The target is a bacterial glutaredoxin: MAAPVVIYTSRTCPFCLRAESLLKGKGVAFERRPIWRFLPGGRTPLAERFGAEHTSVPQIVIGETHVGGCDELVALERSGRLDDLLTGG

The starting binder is an antibody Fv: VH: EVQLVESGAEVKKPGSSVKVSCKASGYTFSNYAMHWVRQAPGQGLEWMGGIFLRIDKAYYAQKFQGRVTITADESTSTAYMELSSLRSEDTAVYYCAREDLLEMIGMDVWGQGTTVTVSS VL: QSALTQPASVSGSLGQSVTISCTGTSSDVGRLAFVSWYQQHPGKAPNLMIYEDTRPSGVSNRFSGSKSGNTASLTISGLQAEDEADYYCSSPSRGVATVFGGGTKLTVL

This is the structural model for those sequences.
């Protein structure tokens, strides 16, 4: 049983592009929630959910765990811990 | 052995188009992005664009938007770059290079380069 | 006009160490992350030497990478004649999937 995956993402964000490619490479489905970085208030959903220090994209949630951004996702993959998180373990 | 083999040198006239191929072997093609990087004589490396196979999406440097098209054929493990409306300043060596997207290793394997000469 | 700034040239004597810098902007364009370094000899394709602070298999331990603030550095110790080449940094950039620095010519004296 796979944990649900949500990514807060923007079209023109190179880190979002790479994070989405990594998740696709793991063979998992994920939900994209768009962030309109350049509009007033466009980052408010991030601030409200994750706090003021997490308003950059991407922001990734796996199950109930807030992973953070692309750097944190890559670190989990490099350490071998990402697969456990994706399977709910 | 991991290899990227590009198509042969091209001589083109201004206003025409060129399409360079990059055949990959020795690895799972869809696990990598394929980038196109050019280098004019005596100049530095210039990223043109890339295709991210897992999400089936190509991205382009703004300088080339509207003139460059990057595609791939997964059945032949071949990426393509087509540059239209050629000018003399497009004379350069064109490289393909793969990028690991699981560990973000950078562009770890490069093609040999394709020389495109644009002259009248 | 690169978002990554490198010195145009550096030099060092055989056996010495040299450091090549790569500076991004501090704005939304120049957040420096996932930096990689490439060596290019004349007439050859670039070769990946460092990604972040890691050496790919087969790259000499004389090459090392580091980052402090918005500047990444490539350090080459024990300089040898074959280290004479052009060196490029690369990083993702806003509005583009990636960008290269302008390149640094290393001369070994």
């Amino acid at each position: 049983m796979a944990a649900p995956v949500v990514i807060y993402t923007s079209r023109t964000c190179p880190f979002c592009l790479r994070a989405e490619s990594l998740l696709k490479g793991k063979g998992v489905a994920f939900e994209r929630r768009p962030i309109w970085r350049f509009l007033p208030g466009g980052r408010t959903p991030l601030a409200e959910r994750f706090g003021a220090e997490h308003t950059s994209v991407p922001q990734i949630v796996i199950g109930e765990t807030h992973v953070g951004g692309c750097d944190e996702l890559v670190a989990l993959e490099r350490s071998g811990r990402l697969d456990d998180l994706l399977t709910g373990g | 052995e991991v290899q990227l083999v590009e198509s042969g040198a091209e001589v083109k006239k201004p206003g025409s188009s060129v399409k360079v191929s990059c055949k990959a072997s020795g690895y799972t093609f869809s696990n990598y992005a394929m980038h196109w990087v050019r280098q004019a004589p005596g100049q530095g490396l210039e990223w043109m664009g890339g295709i991210f196979l897992r999400i089936d999406k190509a991205y382009y440097a703004q300088k080339f938007q509207g003139r460059v098209t990057i595609t791939a054929d997964e059945s032949t493990s071949t990426a393509y770059m087509e540059l239209s409306s050629l000018r003399s300043e497009d004379t350069a060596v064109y490289y393909c290079a793969r990028e690991d997207l699981l560990e973000m290793i950078g562009m770890d394997v490069w093609g040999q380069g394709t020389t495109v000469t644009v002259s009248s | 006009q690169s978002a990554l700034t490198q010195p145009a040239s550096v030099s060092g004597s055989l056996g010495q160490s040299v450091t090549i810098s790569c500076t991004g902007t501090s704005s939304d364009v120049g957040r420096l992350a996932f930096v990689s370094w490439y060596q290019q000899h004349p007439g050859k394709a670039p070769n990946l030497m460092i990604y972040e602070d890691t050496r790919p298999s087969g790259v000499s331990n004389r090459f090392s990478g580091s980052k402090s603030g918005n500047t990444a550095s490539l350090t080459i110790s024990g300089l040898q004649a074959e280290d004479e080449a052009d060196y490029y940094c690369s990083s993702p950039s806003r509005g583009v999937a990636t960008v290269f620095g302008g390149g640094t010519k290393l001369t070994v004296l």

None of these binders has been made or tested, so all structures and outcomes are computed predictions.

## Mutant 1: H:L102H

H:L102 sits in CDR-H3 and rests against the target's L22. (H: and L: mark the antibody's heavy and light chains, each numbered sequentially; target residues have no prefix.) The mutation swaps this leucine for histidine.

The mutant is predicted to associate less readily than the starting design, which remains the incumbent, our best so far. No reliable pose emerges, but a polar ring is plausibly a poorer partner for the greasy L22.

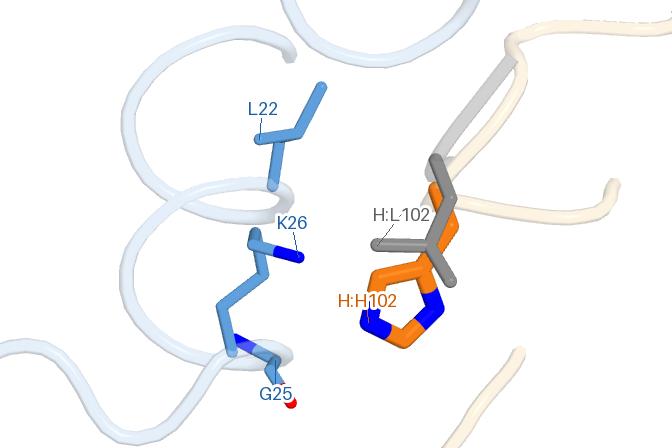
H:L102H, with the old side chain in gray, the new one in orange and target residues L22, G25 and K26 in blue. The close-ups each come from a single predicted structure, whose polar contacts are dashed; only those that persist from model to model count as bonds in the text.

## Mutant 2: L:G95S

L:G95, in CDR-L3, only grazes the target's T12. Serine gives the position a small polar side chain.

The predicted binding call is a large gain, and this mutant becomes the incumbent. The serine merely brushes P14, while L:P92 stops packing against that proline, so contacts do not explain the result. Serine allows fewer backbone conformations than glycine and may steady the loop.

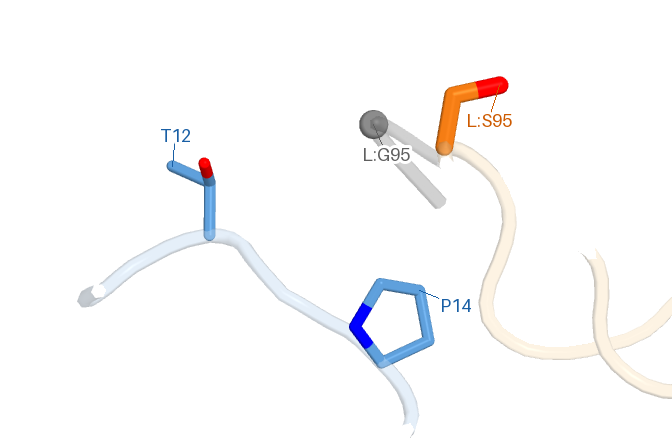
L:G95S beside target residues T12 and P14.

## Mutant 3: L:R94F + L:V96E + L:T98I

These CDR-L3 positions all touch the target lightly: L:R94 at P14 and R37, L:V96 at P14, and L:T98 at R18.

The mutant is expected to lose a great deal of affinity, and the incumbent stays. Its placement on the target is uncertain. Removing a positive charge, adding a negative one and introducing new hydrophobic groups could reshape the loop, but this mutant alone cannot assign blame.

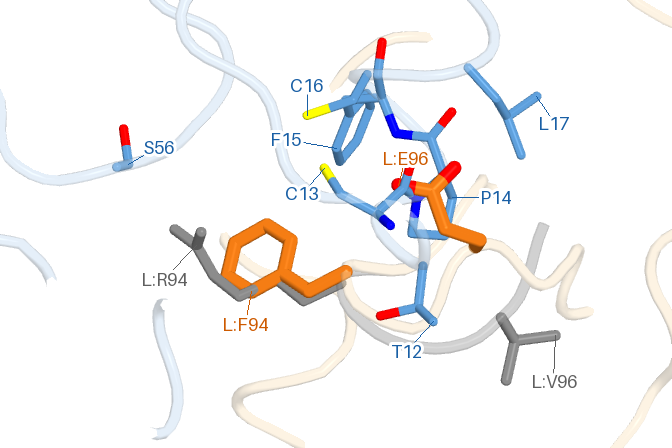
L:R94F and L:V96E, laid onto the earlier design's pose, with target residues T12, C13, P14, F15, C16, L17 and S56.

## Mutant 4: H:F52L + H:K57T + L:A97P

In CDR-H2, H:F52 lies against L17 and R18, while H:K57 hydrogen-bonds to the backbone of R11, close to that residue's positive charge. In CDR-L3, the backbone of L:A97 hydrogen-bonds to R18.

Computed affinity after these mutations stands far below the incumbent's, and no trustworthy pose results. Leucine offers less surface than phenylalanine, and proline could distort the backbone that holds R18. Either might hurt, though none of the mutations is isolated here.

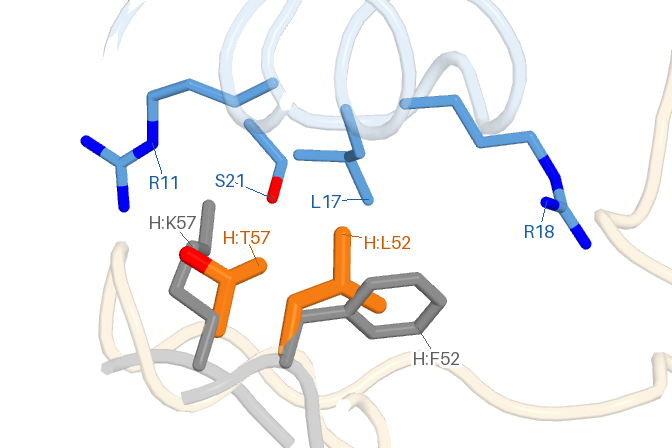
H:F52L and H:K57T with target residues R11, L17, R18 and S21.

## Mutant 5: H:F52D

Now H:F52 changes alone, trading the ring that covers L17 and R18 for a short, negatively charged aspartate.

With this mutation in place, the antibody is predicted to bind far more loosely. There is no dependable structure to inspect. An acid near R18 sounds attractive, but the position probably needs a broad nonpolar face against L17, and burying a carboxylate there would be costly.

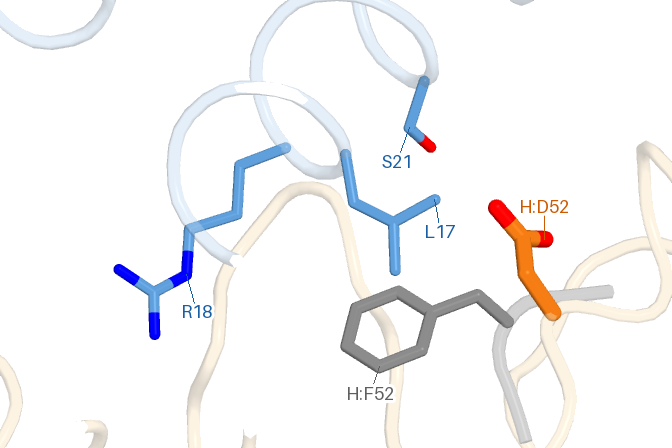
H:F52D with target residues L17, R18 and S21.

## Mutant 6: H:K57T + L:V96E + L:T98I

Earlier mutations return in a new combination. H:K57 bonds to the backbone of R11 despite their like charges, while L:V96 and L:T98 skim P14 and R18, respectively.

This mutant is predicted to associate more readily than the incumbent, and all three mutations carry forward. H:T57 lightly touches R11 and L17, the light-chain pair stays peripheral, and H:I55 loses its packing on K24. Relieving repulsion with R11 may outweigh the lost hydrogen bond, but the credit belongs to the set.

Looking back, suspicion now falls on L:R94F in mutant 3, and on H:F52L or L:A97P in mutant 4.

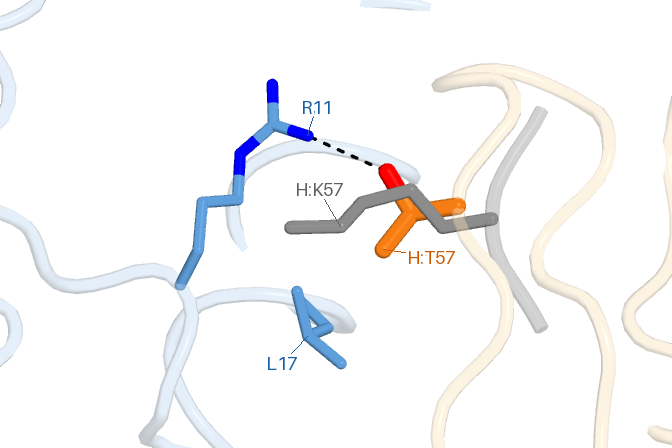
H:K57T beside target residues R11 and L17.

## Mutant 7: L:S95G

L:S95, which just reaches P14 from CDR-L3, reverts to glycine.

The computed binding call is a loss, so serine stays. Glycine makes a similarly faint contact with P14, and over on the heavy chain H:R54 stops packing against S21. With so little changing locally, added loop flexibility is a reasonable guess at the cause.

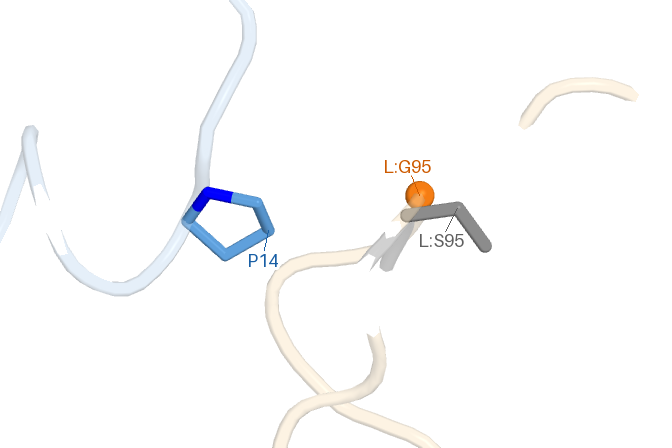
L:S95G beside target residue P14.

## Mutant 8: H:E99Q

H:E99 in CDR-H3 forms a salt bridge with R18, on a target helix. Glutamine keeps almost the same shape but has no charge.

The mutant is expected to lose affinity heavily, and it cannot be placed on the target with confidence. Because size hardly changes, the result points to the negative charge as an important anchor for R18.

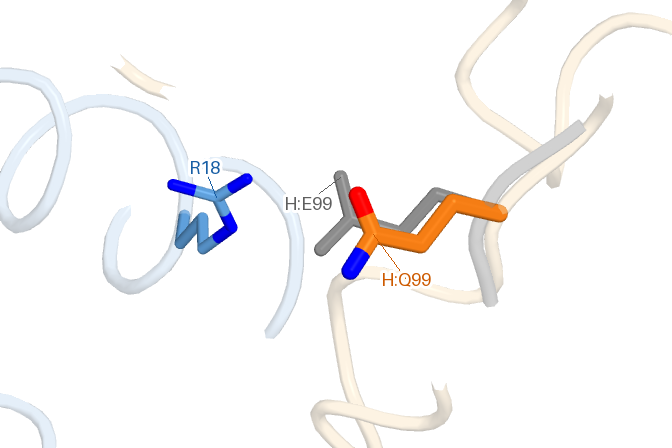
H:E99Q, laid onto the earlier design's pose, with target residue R18.

## Mutant 9: L:A33V

L:A33 in CDR-L1 sits against the target's F15. Valine makes the side chain larger and branched.

Predicted affinity after L:A33V stands above the incumbent's, and the mutation is kept. Valine retains F15 and also reaches D71. Elsewhere, H:T57 now packs against L17 and L:A97 against P14. The extra methyl groups seem to fill spare room and let the interface settle more snugly.

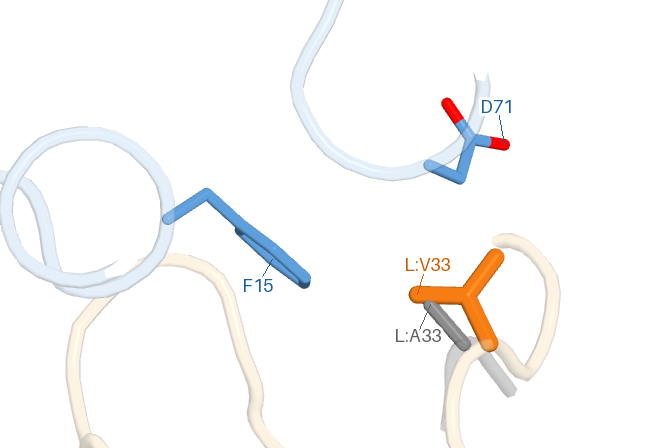
L:A33V with target residues F15 and D71.

## Mutant 10: H:R54L + H:M104D + L:A97F

H:R54 in CDR-H2 lies along K24 and G25, and H:M104 in CDR-H3 nestles among R18, L22 and V74. L:A97 touches P14 and bonds to R18 through its backbone.

Once these mutations are made, the modelled antibody binds much more loosely. The pose shifts, leaving H:L54 and H:D104 without stable contacts and L:F97 against L17. Packing also disappears between H:I55 and E20, H:Y59 and P14, and L:P92 and R18. A charge in a largely hydrophobic patch and a ring in an alanine-sized space are both plausible culprits, though neither can be separated from the loss of H:R54.

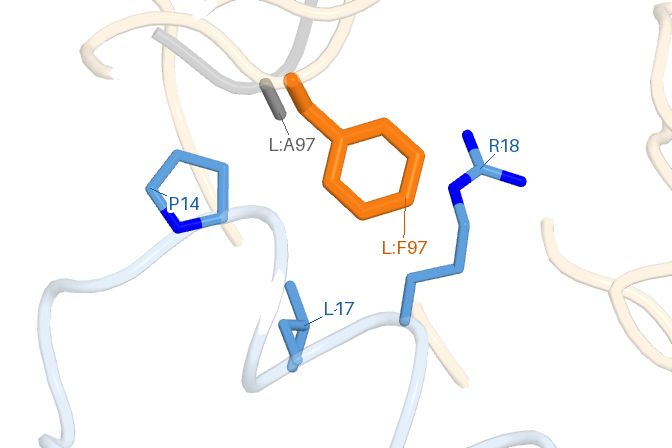
L:A97F with target residues P14, L17 and R18.

## Mutant 11: H:L101Y

H:L101 in CDR-H3 leans on the target's S21. Tyrosine brings a longer, aromatic side chain with a hydroxyl at its tip.

The mutant is predicted to associate far less readily than the incumbent. No clear binding pose is found, so the reason is tentative: a rigid ring may not fit where leucine lies close to the helix.

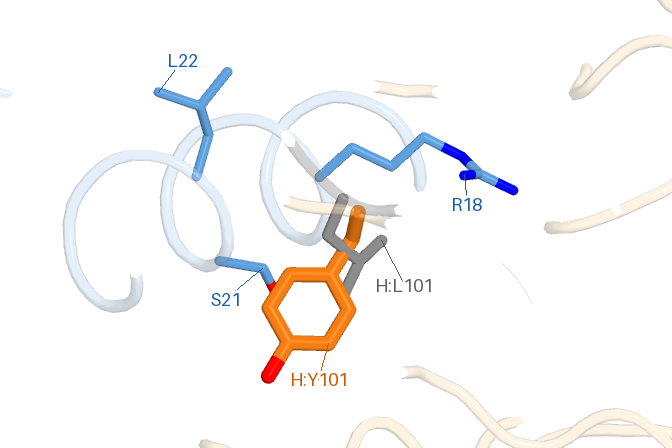
H:L101Y with target residues R18, S21 and L22.

## Mutant 12: L:S95G

The glycine reversion comes up again, now in an incumbent carrying L:V33. L:S95 still only brushes P14.

The predicted binding call is a large loss. Glycine also brushes P14, but distant contacts change. H:L102 comes away from L22, H:E103 comes away from R78, and H:R54 trades packing on K24 for a backbone hydrogen bond. Serine has beaten glycine in every background tried, perhaps because a firmer CDR-L3 helps seat the whole antibody.

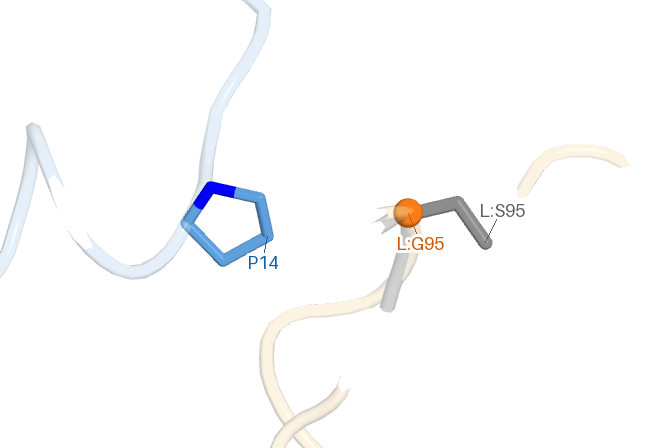
L:S95G and target residue P14.

## Mutant 13: L:P92M

L:P92 in CDR-L3 presses against F15 and R18. Methionine is also nonpolar, but longer and more flexible.

The mutant is expected to lose much of its affinity. Methionine keeps both partners and adds P14, and L:F34 gains R18. However, H:E103 loses R78, H:M104 loses L22 and L:A97 loses P14. The compact proline probably supports a loop shape that suits the wider interface, which extra local contact cannot replace.

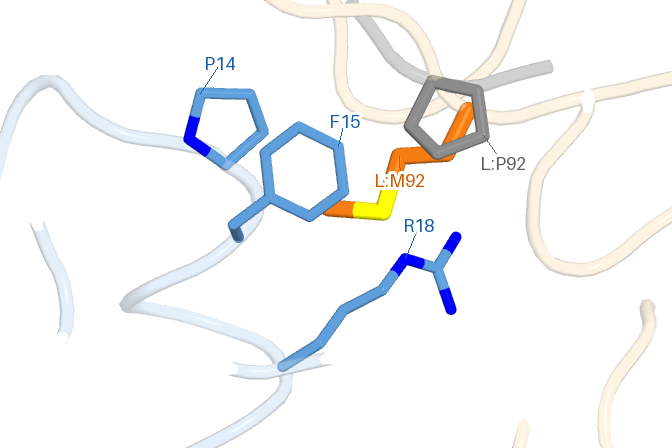
L:P92M with target residues P14, F15 and R18.

## Mutant 14: H:Y59W

H:Y59 in CDR-H2 fits against T12, P14 and L17, and hydrogen-bonds to the backbone of T12. Tryptophan supplies a larger aromatic system.

Computed affinity after H:Y59W falls far below the incumbent's, and the pose is unresolved. Tryptophan lacks tyrosine's hydroxyl and needs more room, so it likely sacrifices both the hydrogen bond and the close fit.

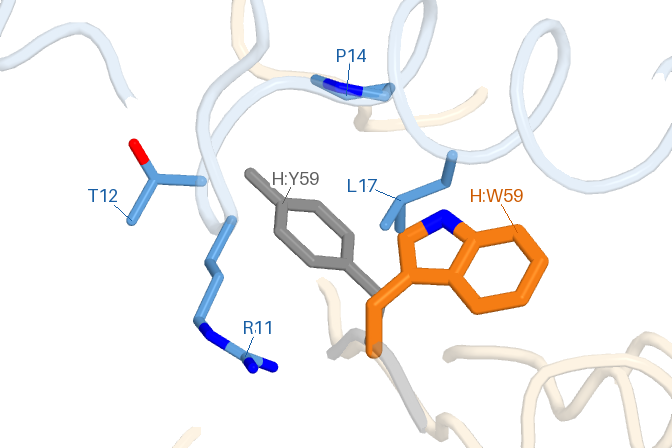
H:Y59W, laid onto the earlier design's pose, with target residues R11, T12, P14 and L17.

## Mutant 15: L:S93L

L:S93 in CDR-L3 makes only glancing contact with P14 and F15. Leucine puts a hydrophobic group near these nonpolar residues.

With leucine installed, the antibody is predicted to bind far more loosely. Contact with P14 and F15 remains marginal. Meanwhile, L:E52 replaces H:E103 against R78, and H:M104 loses R18. The added bulk appears to disturb how the antibody sits without earning any local packing.

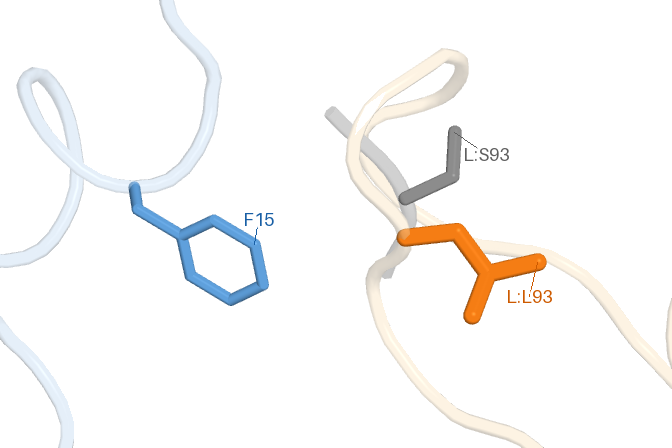
L:S93L beside target residue F15.

## Mutant 16: H:I55N

H:I55 in CDR-H2 rests on L17 and E20. Asparagine is roughly the same size but polar.

The modelled mutant associates much less readily than the incumbent. Asparagine contacts S21 instead, and packing is lost between H:Y59 and T12, H:M104 and L22, and L:A97 and P14. As with H:F52D, the likely lesson is that L17 prefers nonpolar cover.

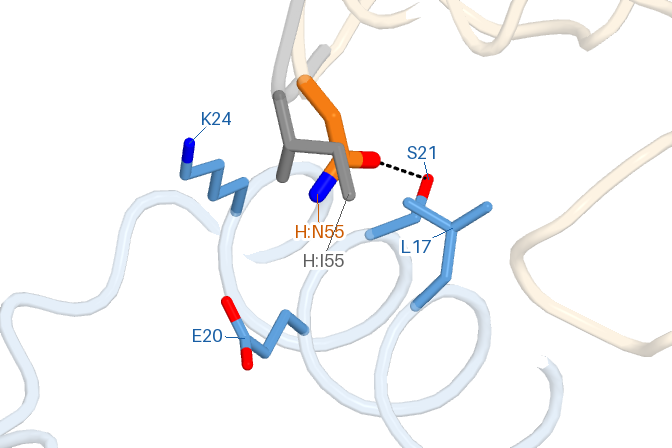
H:I55N with target residues L17, E20, S21 and K24.

## Mutant 17: L:I98L

L:I98 in CDR-L3 is only just in contact with R18. Leucine has the same atoms, with the branch one carbon farther from the backbone.

The computed binding call is a loss. Leucine touches R18 just as lightly, but H:T57 slips off L17, H:M104 off L22 and L:A97 off P14. The local contact offers no explanation, though branching next to the backbone may help shape the loop.

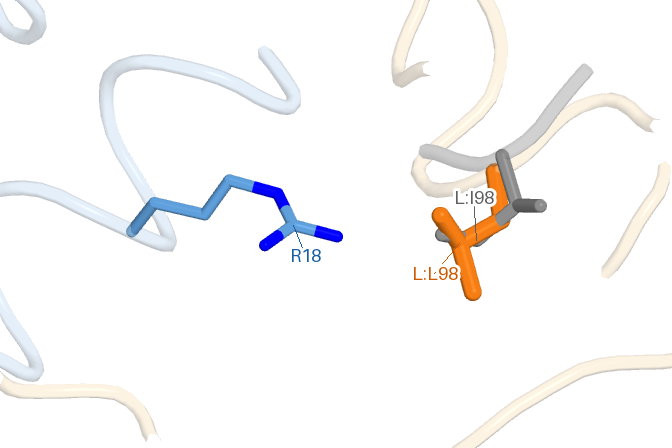
L:I98L beside target residue R18.

## What this target wants

The best design is mutant 9, which carries H:K57T + L:A33V + L:G95S + L:V96E + L:T98I. It has a confidently modelled interface and is predicted to bind far better than the start.

Its sequence is: VH: EVQLVESGAEVKKPGSSVKVSCKASGYTFSNYAMHWVRQAPGQGLEWMGGIFLRIDTAYYAQKFQGRVTITADESTSTAYMELSSLRSEDTAVYYCAREDLLEMIGMDVWGQGTTVTVSS VL: QSALTQPASVSGSLGQSVTISCTGTSSDVGRLVFVSWYQQHPGKAPNLMIYEDTRPSGVSNRFSGSKSGNTASLTISGLQAEDEADYYCSSPSRSEAIVFGGGTKLTVL

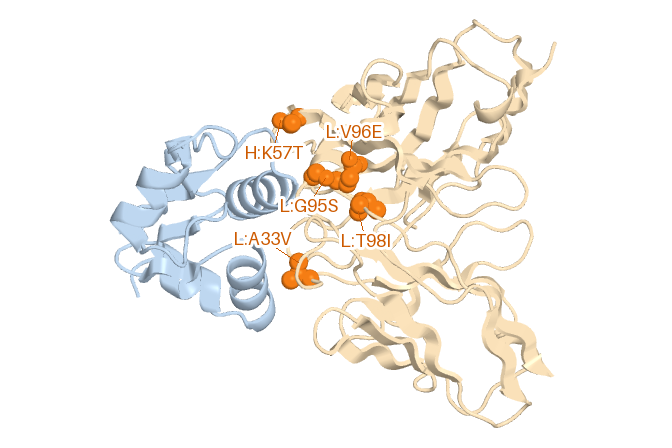
The whole final complex, with the target in pale blue, the binder in pale orange and side chains that differ from the start as orange spheres.

The predictions favor a binder built around the target's R18, with a negative charge at H:E99, a backbone hydrogen bond from L:A97, and packing from H:M104 and L:P92. The surrounding helix calls for well-fitted nonpolar side chains: H:F52 and H:I55 on L17, H:L101 on S21 and H:L102 on L22. Tyrosine at H:59 combines packing with a hydrogen bond to T12, and valine at L:33 covers F15 and D71. L:F34 and the salt bridge from L:R31 to D71 complete that side, although neither was varied.

The predictions also favor keeping L:S93, L:S95 and L:I98, which hardly touch the target but may set the shape of CDR-L3. Neutral threonine at H:57, near R11, is supported only as part of a combination.

They argue against neutralizing H:E99, making the hydrophobic partners of L17 and L22 polar, and putting glycine at L:95 or methionine at L:92. Extra bulk helps the computed binding as a small step at L:33, while the larger side chains tried at H:59, H:101 and L:93 are ones to avoid.